Mutating a minibinder against a Photobacterium sulfurtransferase

The target is a rhodanese-related sulfurtransferase from Photobacterium.

Target sequence: MKKTRSLTALLFAIFPAISFAKNVTPDEFWQIEKAQQPLIIDVRTPEEFNESHLANAINIPFDQITTIENYLNDKSKPILLYCRSGRRAELAENTLYTLGYKETFNGMSYQLLQTAKPKD

Starting minibinder sequence: PFNAGDYTEDELVEIFTREVRELLEYLKRKGIPMSQREFFERLNAVIRNNPNVFTDKVATAMEKETEAWYAAQ

Here is the predicted structure of the unmutated complex.
């Protein structure tokens, strides 16, 4: 009980204010998809992808995102990224930025994006 | 004081899966609104700032517990 409360208090004490510039909401994600015909990259594991994924997404796990240069030479093309929570997509964005892909958008969570997918 | 070096990775998975659930239950009990998206944003910041504690395996377990908890609401 004492350890549990201490660890819970630890998470609360370090639960920071959110500070992000590049995360898009599910609505913004789907607006970009409709308007700009981006490359959609699922940066989860192949196992997660094979279980379920967004239509038209390709799977490039976040720790292999440098292989994008084999897929896409046009570094001005918009890239939408997602994973389970946004964590892996953020790491992938940092790598993409160093490779010269500057138009990236972190859509965060697959589950929330799928739930928010517009009807026609 | 918490020292991740005292634990195996599987022990850390068990610890932080429990801690995530307890935090979410606490927020619910106190009536503190927290969407799944907001919770992930905060969780990701904690993980980012403590990479020696939150390996990919530990972080993934916390993410799965979060998904399961919100799905049950």
């Amino acid at each position: 009980m004492k350890k549990t409360r201490s660890l819970t208090a630890l998470l609360f004490a370090i639960f920071p204010a959110i500070s992000f510039a590049k995360n898009v909401t599910p609505d913004e994600f789907w607006q970009i998809e409709k308007a700009q015909q981006p490359l959609i990259i699922d940066v989860r594991t192949p196992e997660e992808f094979n279980e379920s994924h967004l239509a038209n997404a390709i799977n490039i796990p976040f720790d292999q995102i440098t292989t994008i240069e084999n897929y896409l030479n046009d570094k001005s093309k918009p890239i939408l990224l997602y994973c389970r929570s946004g964590r892996r997509a953020e790491l992938a964005e940092n790598t993409l930025y160093t490779l010269g892909y500057k138009e990236t958008f972190n859509g965060m969570s697959y589950q929330l994006l799928q739930t928010a997918k517009p009807k026609d | 004081p918490f020292n991740a070096g005292d634990y195996t990775e599987d022990e850390l998975v068990e610890i932080f899966t429990r801690e995530v659930r307890e935090l979410l239950e606490y927020l619910k009990r106190k009536g503190i609104p927290m969407s799944q998206r907001e919770f992930f944003e905060r969780l990701n910041a904690v993980i980012r700032n403590n990479p020696n504690v939150f390996t990919d395996k530990v972080a993934t377990a916390m993410e799965k517990e979060t998904e399961a908890w919100y799905a049950a609401q």

All structures and binding effects described here are computed, and none has been measured.

1. What does F40->L, in the binder's second helix, do to binding? It is predicted to weaken it. F40 rests against the target's S85 and S109, whereas the leucine mutant cannot be placed on the target with confidence. Leucine is still hydrophobic but lacks the broad, flat ring, which may be what suits these small loop residues. The starting design remains the incumbent, meaning the best design so far.

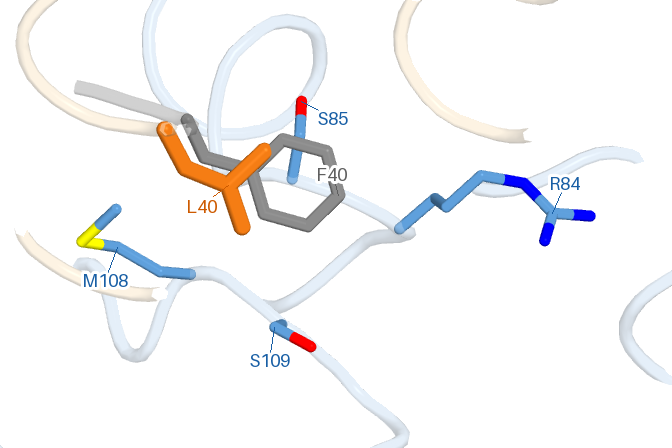
F40->L beside target R84, S85, M108 and S109, with the old side chain in gray, the new one in orange and target residues in blue. Throughout, dashed lines are the polar contacts of just the one model drawn; only those that persist from model to model count as bonds in the text.

2. How does E67->Y, in the binder's third helix, fare? Predicted affinity is lower, and the mutation is dropped. E67 lies against the target's R84 and forms a salt bridge with it, while the tyrosine mutant has no reliable binding mode. An aromatic ring can stack on arginine, but here that possibility seems a poor substitute for a negative charge.

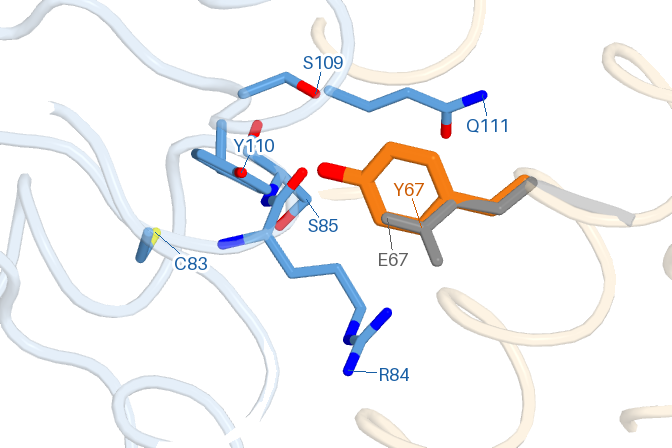
E67->Y, with the mutant laid onto the earlier design's pose, near target R84, S85, Y110 and Q111.

3. What follows from A45->L in the second helix? The mutation is predicted to destabilize the complex, so alanine stays. A45 has no consistent contact with the target, yet with leucine the docking becomes uncertain. No lost contact explains this, although the larger side chain could crowd its surroundings.

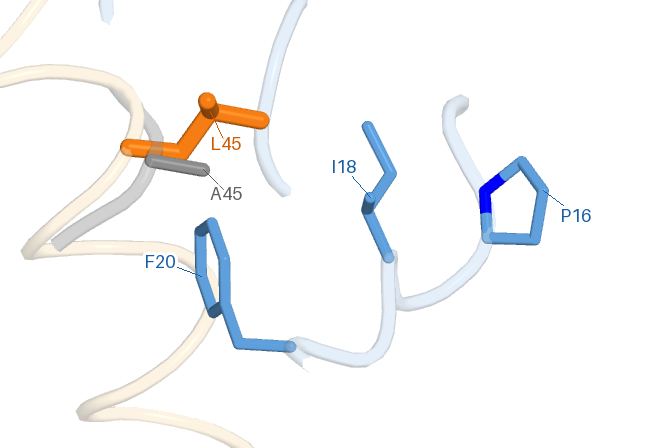
A45->L with target P16, I18 and F20.

4. Does E67->W, in the third helix, help or hurt? It is predicted to be damaging, and the starting design stands. Glutamate's salt bridge to target R84 is no longer possible, and no convincing bound arrangement emerges. Tyrosine and tryptophan give the same result, which suggests that this position needs the charge, has little room for a ring, or both.

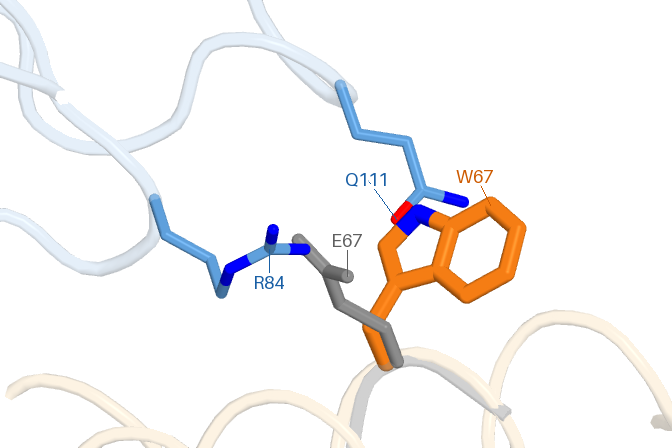
E67->W, with the mutant laid onto the earlier design's pose, near target R84 and Q111.

5. What is the effect of R37->Y in the second helix? It is predicted to strengthen binding greatly, and this mutant becomes the incumbent. R37 hydrogen bonds to the backbone of target V24 and lies against T25 and M108. Tyrosine preserves all of that and also packs against the target's V24, P26 and L112. This patch is largely nonpolar, so the likely advantage is a ring that covers it well, on a side chain that can still form a hydrogen bond.

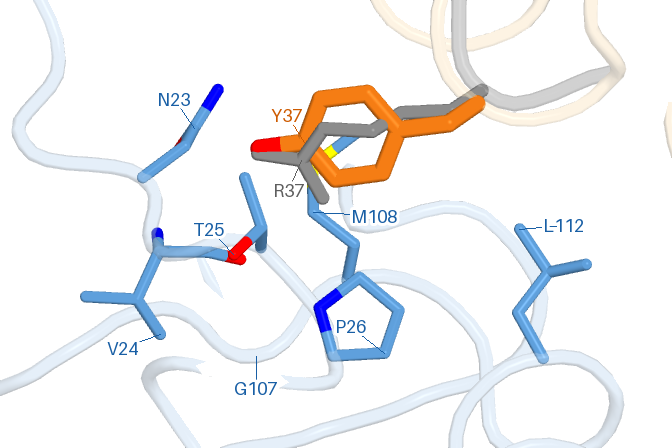
R37->Y among target V24, T25, P26, M108 and L112.

6. With Y37 in place, what does D56->V do in the third helix? Predicted affinity is far lower, so aspartate is retained. D56 forms a salt bridge with target R87, and the valine mutant has no well-defined position on the target. Valine cannot pair with the arginine, and its branched side chain is also a mediocre fit for a helix. The lost charge is the simplest explanation.

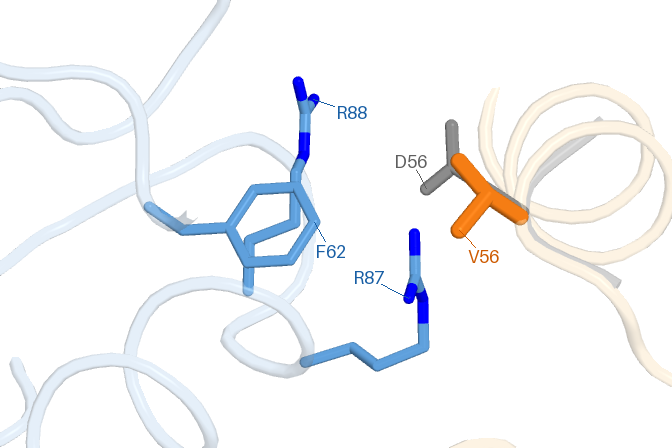
D56->V near target F62, R87 and R88.

7. How does L27->Y + F40->L, spanning the first and second helices, compare with the incumbent? The pair is predicted to be tolerated, with about the same affinity, and is not adopted. Binder position 27 has no persistent target contact before or after. L40 still meets target S85 but no longer reaches S109. Elsewhere, binder E67 trades its packing against target R84 for Q111, binder N44 loses a hydrogen bond to target S85, and binder V46 leaves target I14. F40->L alone is unfavorable in the starting design, so either Y37 or Y27 may be cushioning it here.

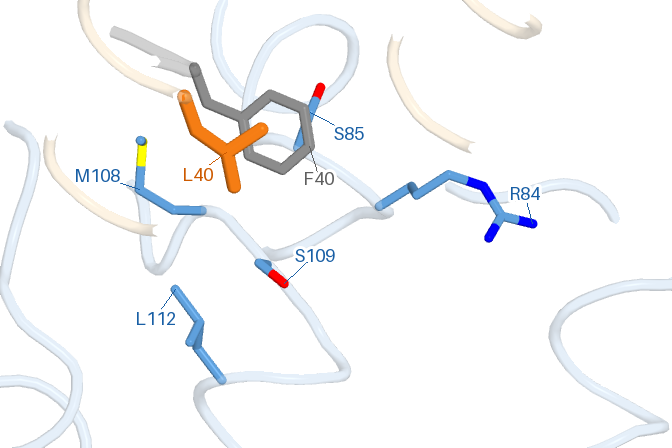
F40->L, from the double mutant, with target R84, S85, M108, S109 and L112.

8. What happens with N52->G, in the loop between the binder's second and third helices? The mutation is predicted to be advantageous and joins Y37 in the incumbent. Neither asparagine nor glycine makes steady contact with the target, so contacts do not explain the gain. Glycine allows backbone angles that are difficult for other residues and may ease the turn between the helices.

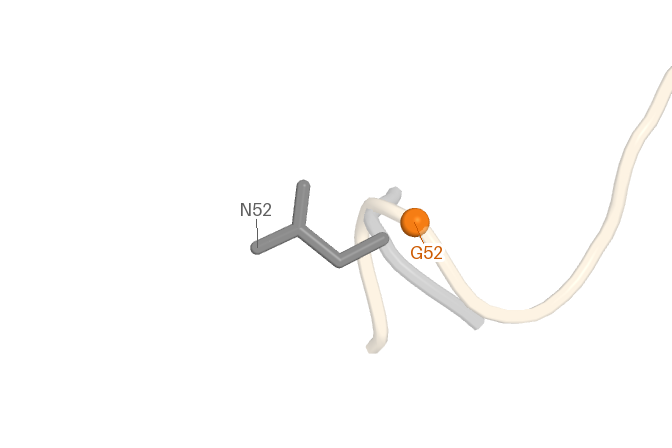
N52->G, with no target residue close enough to be drawn.

9. How does the complex respond to E63->H in the third helix? The mutation is predicted to destabilize it severely and is discarded. E63 nestles against target R84 and S85, hydrogen bonds to S85 and forms a salt bridge with R87. With histidine, the binder's placement is unresolved. Histidine can form hydrogen bonds, but it is mostly neutral and differently shaped, so it probably cannot replace a carboxylate in this arginine-rich stretch.

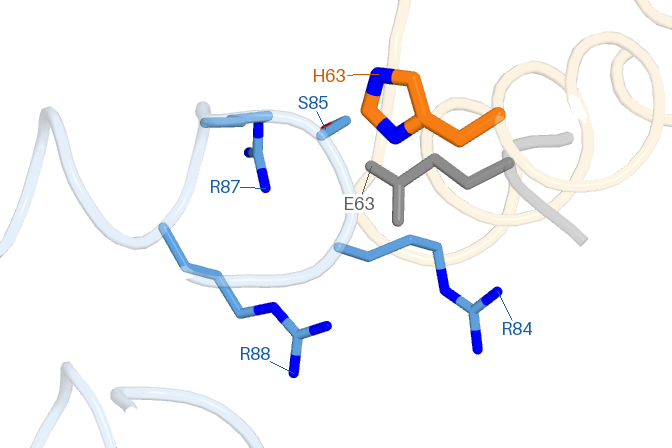
E63->H beside target R84, S85, R87 and R88.

10. What comes of Y7->W + F39->L, in the binder's N-terminal loop and second helix? Together they are predicted to weaken binding, and neither is kept. Y7 has no regular target partner, whereas W7 reaches the target's K3 and L7. Binder position 39 makes no lasting contact in either form. The binder also shifts: its L23 picks up target L10 and I14, its R42 hydrogen bonds to the backbone of I14, and its V46 loses target L11. New contacts need not mean a better fit, and the blame cannot be assigned to either mutation alone.

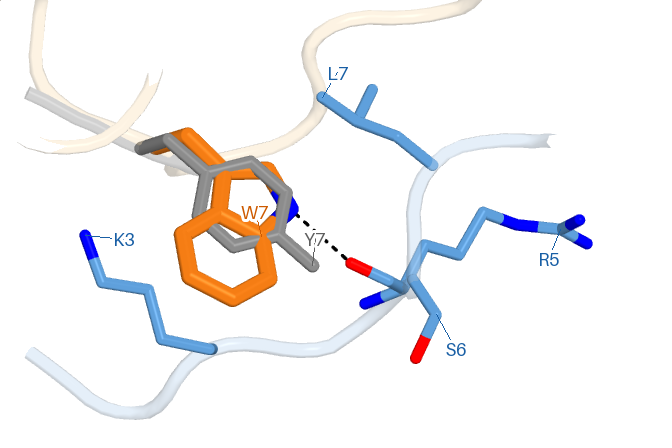
Y7->W, with the old binder laid onto the new pose, near target K3, R5, S6 and L7.

11. What does R48->K + N50->D do, in the second helix and the loop after it? The pair is predicted to be very damaging, leaving the incumbent unchanged. R48 forms a salt bridge with target E90 and leans on F20, and lysine keeps the bridge but loses F20. N50 grazes target L10, while aspartate has no stable contact. Arginine's flat guanidinium group may supply packing that lysine cannot, or the new negative charge may be unfavorable in the loop. This mutant does not separate those possibilities.

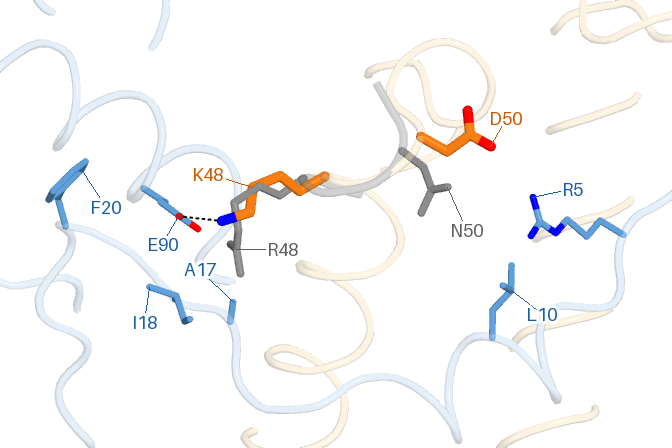
R48->K + N50->D with target L10, A17, I18, F20 and E90.

12. Is E41->L + E67->T, in the second and third helices, a gain or a loss? Predicted affinity is lower, so both glutamates stay. E41 only brushes target A17, N23 and M108, and leucine settles more firmly against M108. Threonine at binder position 67, however, gives up the salt bridge to target R84 and scarcely reaches that residue. A cost from the missing charge would agree with mutants 2 and 4, though L41 could also contribute.

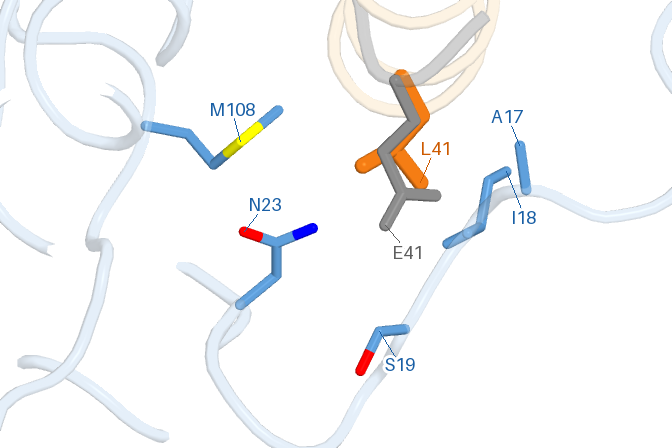
E41->L near target A17, I18, N23 and M108.

13. How does F2->R + L23->A, in the N-terminal loop and first helix, turn out? It is predicted to stabilize the complex, and both mutations enter the incumbent. Binder position 2 has no sustained target contact with either side chain. L23 packs against target L11, while alanine only skims T8 and L11. Meanwhile the binder's V20 and M62 gain packing against target L7. A smaller side chain may let this hydrophobic target helix sit differently, but an indirect effect of R2 cannot be excluded.

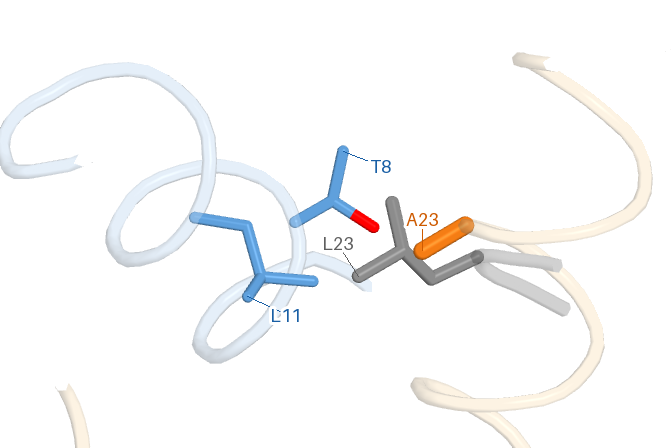
L23->A beside target T8 and L11.

14. What is the result of R42->Y in the second helix? It is predicted to weaken binding, and arginine remains. R42 makes only glancing contact with target F15, whereas tyrosine lies against L11 and hydrogen bonds to its backbone. However, binder V20 loses target L7, binder F39 loses target L11, and binder V46 loses target L10. The ring appears to win its own contacts at the expense of the surrounding hydrophobic packing.

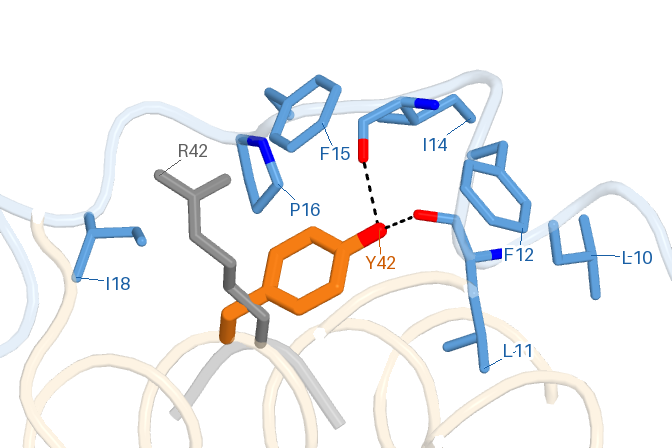
R42->Y among target L10, L11, F12, I14 and F15.

15. Where does R18->M + F40->Y, in the first and second helices, leave the design? Predicted affinity is essentially unchanged, and the incumbent stays. Binder position 18 has no steady target partner as either residue. Y40 sits against target S85 and S109 just as phenylalanine does, and binder T60 gains a hydrogen bond to target R87. The site seems to accommodate the added hydroxyl, although the pair brings no net benefit.

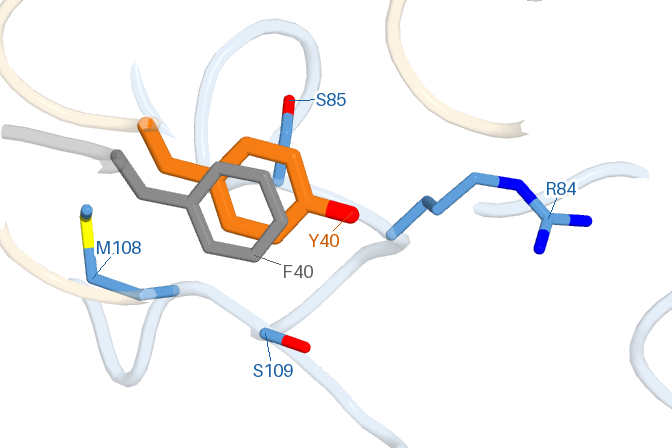
F40->Y, made together with R18->M, near target R84, S85, M108 and S109.

16. What about Y26->G + F40->Y, also in the first and second helices? Predicted affinity is higher, and both mutations are carried forward. Y26 packs against target F12, a contact that glycine gives up. Y40 keeps target S85 and S109 and extends to R84, while binder E67 stops packing against R84 but retains the salt bridge. The ring's wider reach may help, yet F40->Y brings no gain when paired with R18->M. The benefit could therefore come from G26 or from the combination, and the contacts do not settle which.

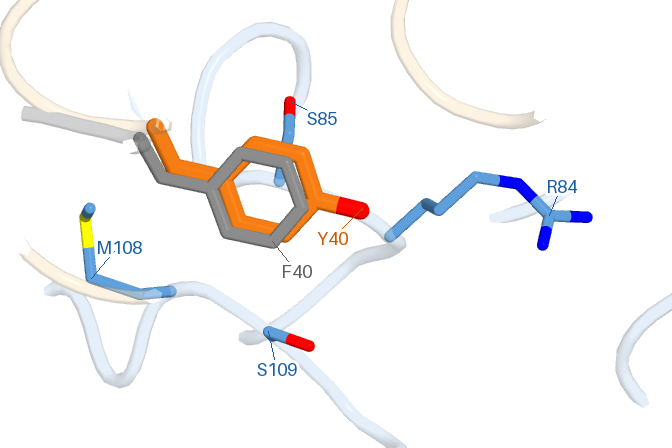
F40->Y, made together with Y26->G, near target R84, S85, M108 and S109.

The best design overall is mutant 16, which carries F2->R + L23->A + Y26->G + R37->Y + F40->Y + N52->G. Its predicted affinity is far higher than that of the starting design, and its interface is modelled with confidence.

Final sequence: PRNAGDYTEDELVEIFTREVREALEGLKRKGIPMSQYEFYERLNAVIRNNPGVFTDKVATAMEKETEAWYAAQ

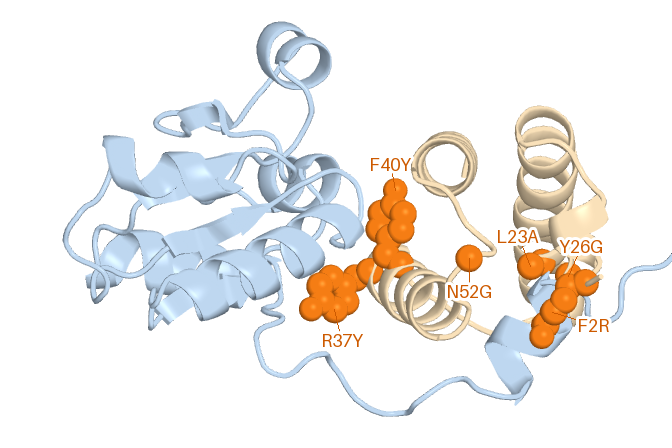
The whole final complex, with the target in pale blue, the binder in pale orange and the side chains that differ from the start as orange spheres.

The predictions favor a binder that meets the target's R84 and R87 with acidic side chains from its third helix. Binder D56 and E63 pair with R87, and binder E67 pairs with R84. On the second helix they favor tyrosine at position 37, the largest gain traced to a single mutation, which covers the target patch of V24, T25, P26, M108 and L112 while keeping a backbone hydrogen bond. An aromatic ring at binder position 40 is the safer choice against target S85 and S109, since leucine is tolerated in only one of the two backgrounds tried. Arginine at binder position 48, opposite target E90, is worth keeping, though that evidence comes from a double mutant.

The target's L7, L10, L11 and F12 are met by hydrophobic binder residues, namely V20, L27, F39, V46 and M62. Small side chains at binder positions 23 and 26 are favored, each as part of a pair of mutations, as is glycine in the loop at position 52. The predictions argue against removing the acids at binder positions 56, 63 and 67, putting leucine at 45, or adding a ring whose new contacts displace existing packing, as tyrosine appears to do at 42.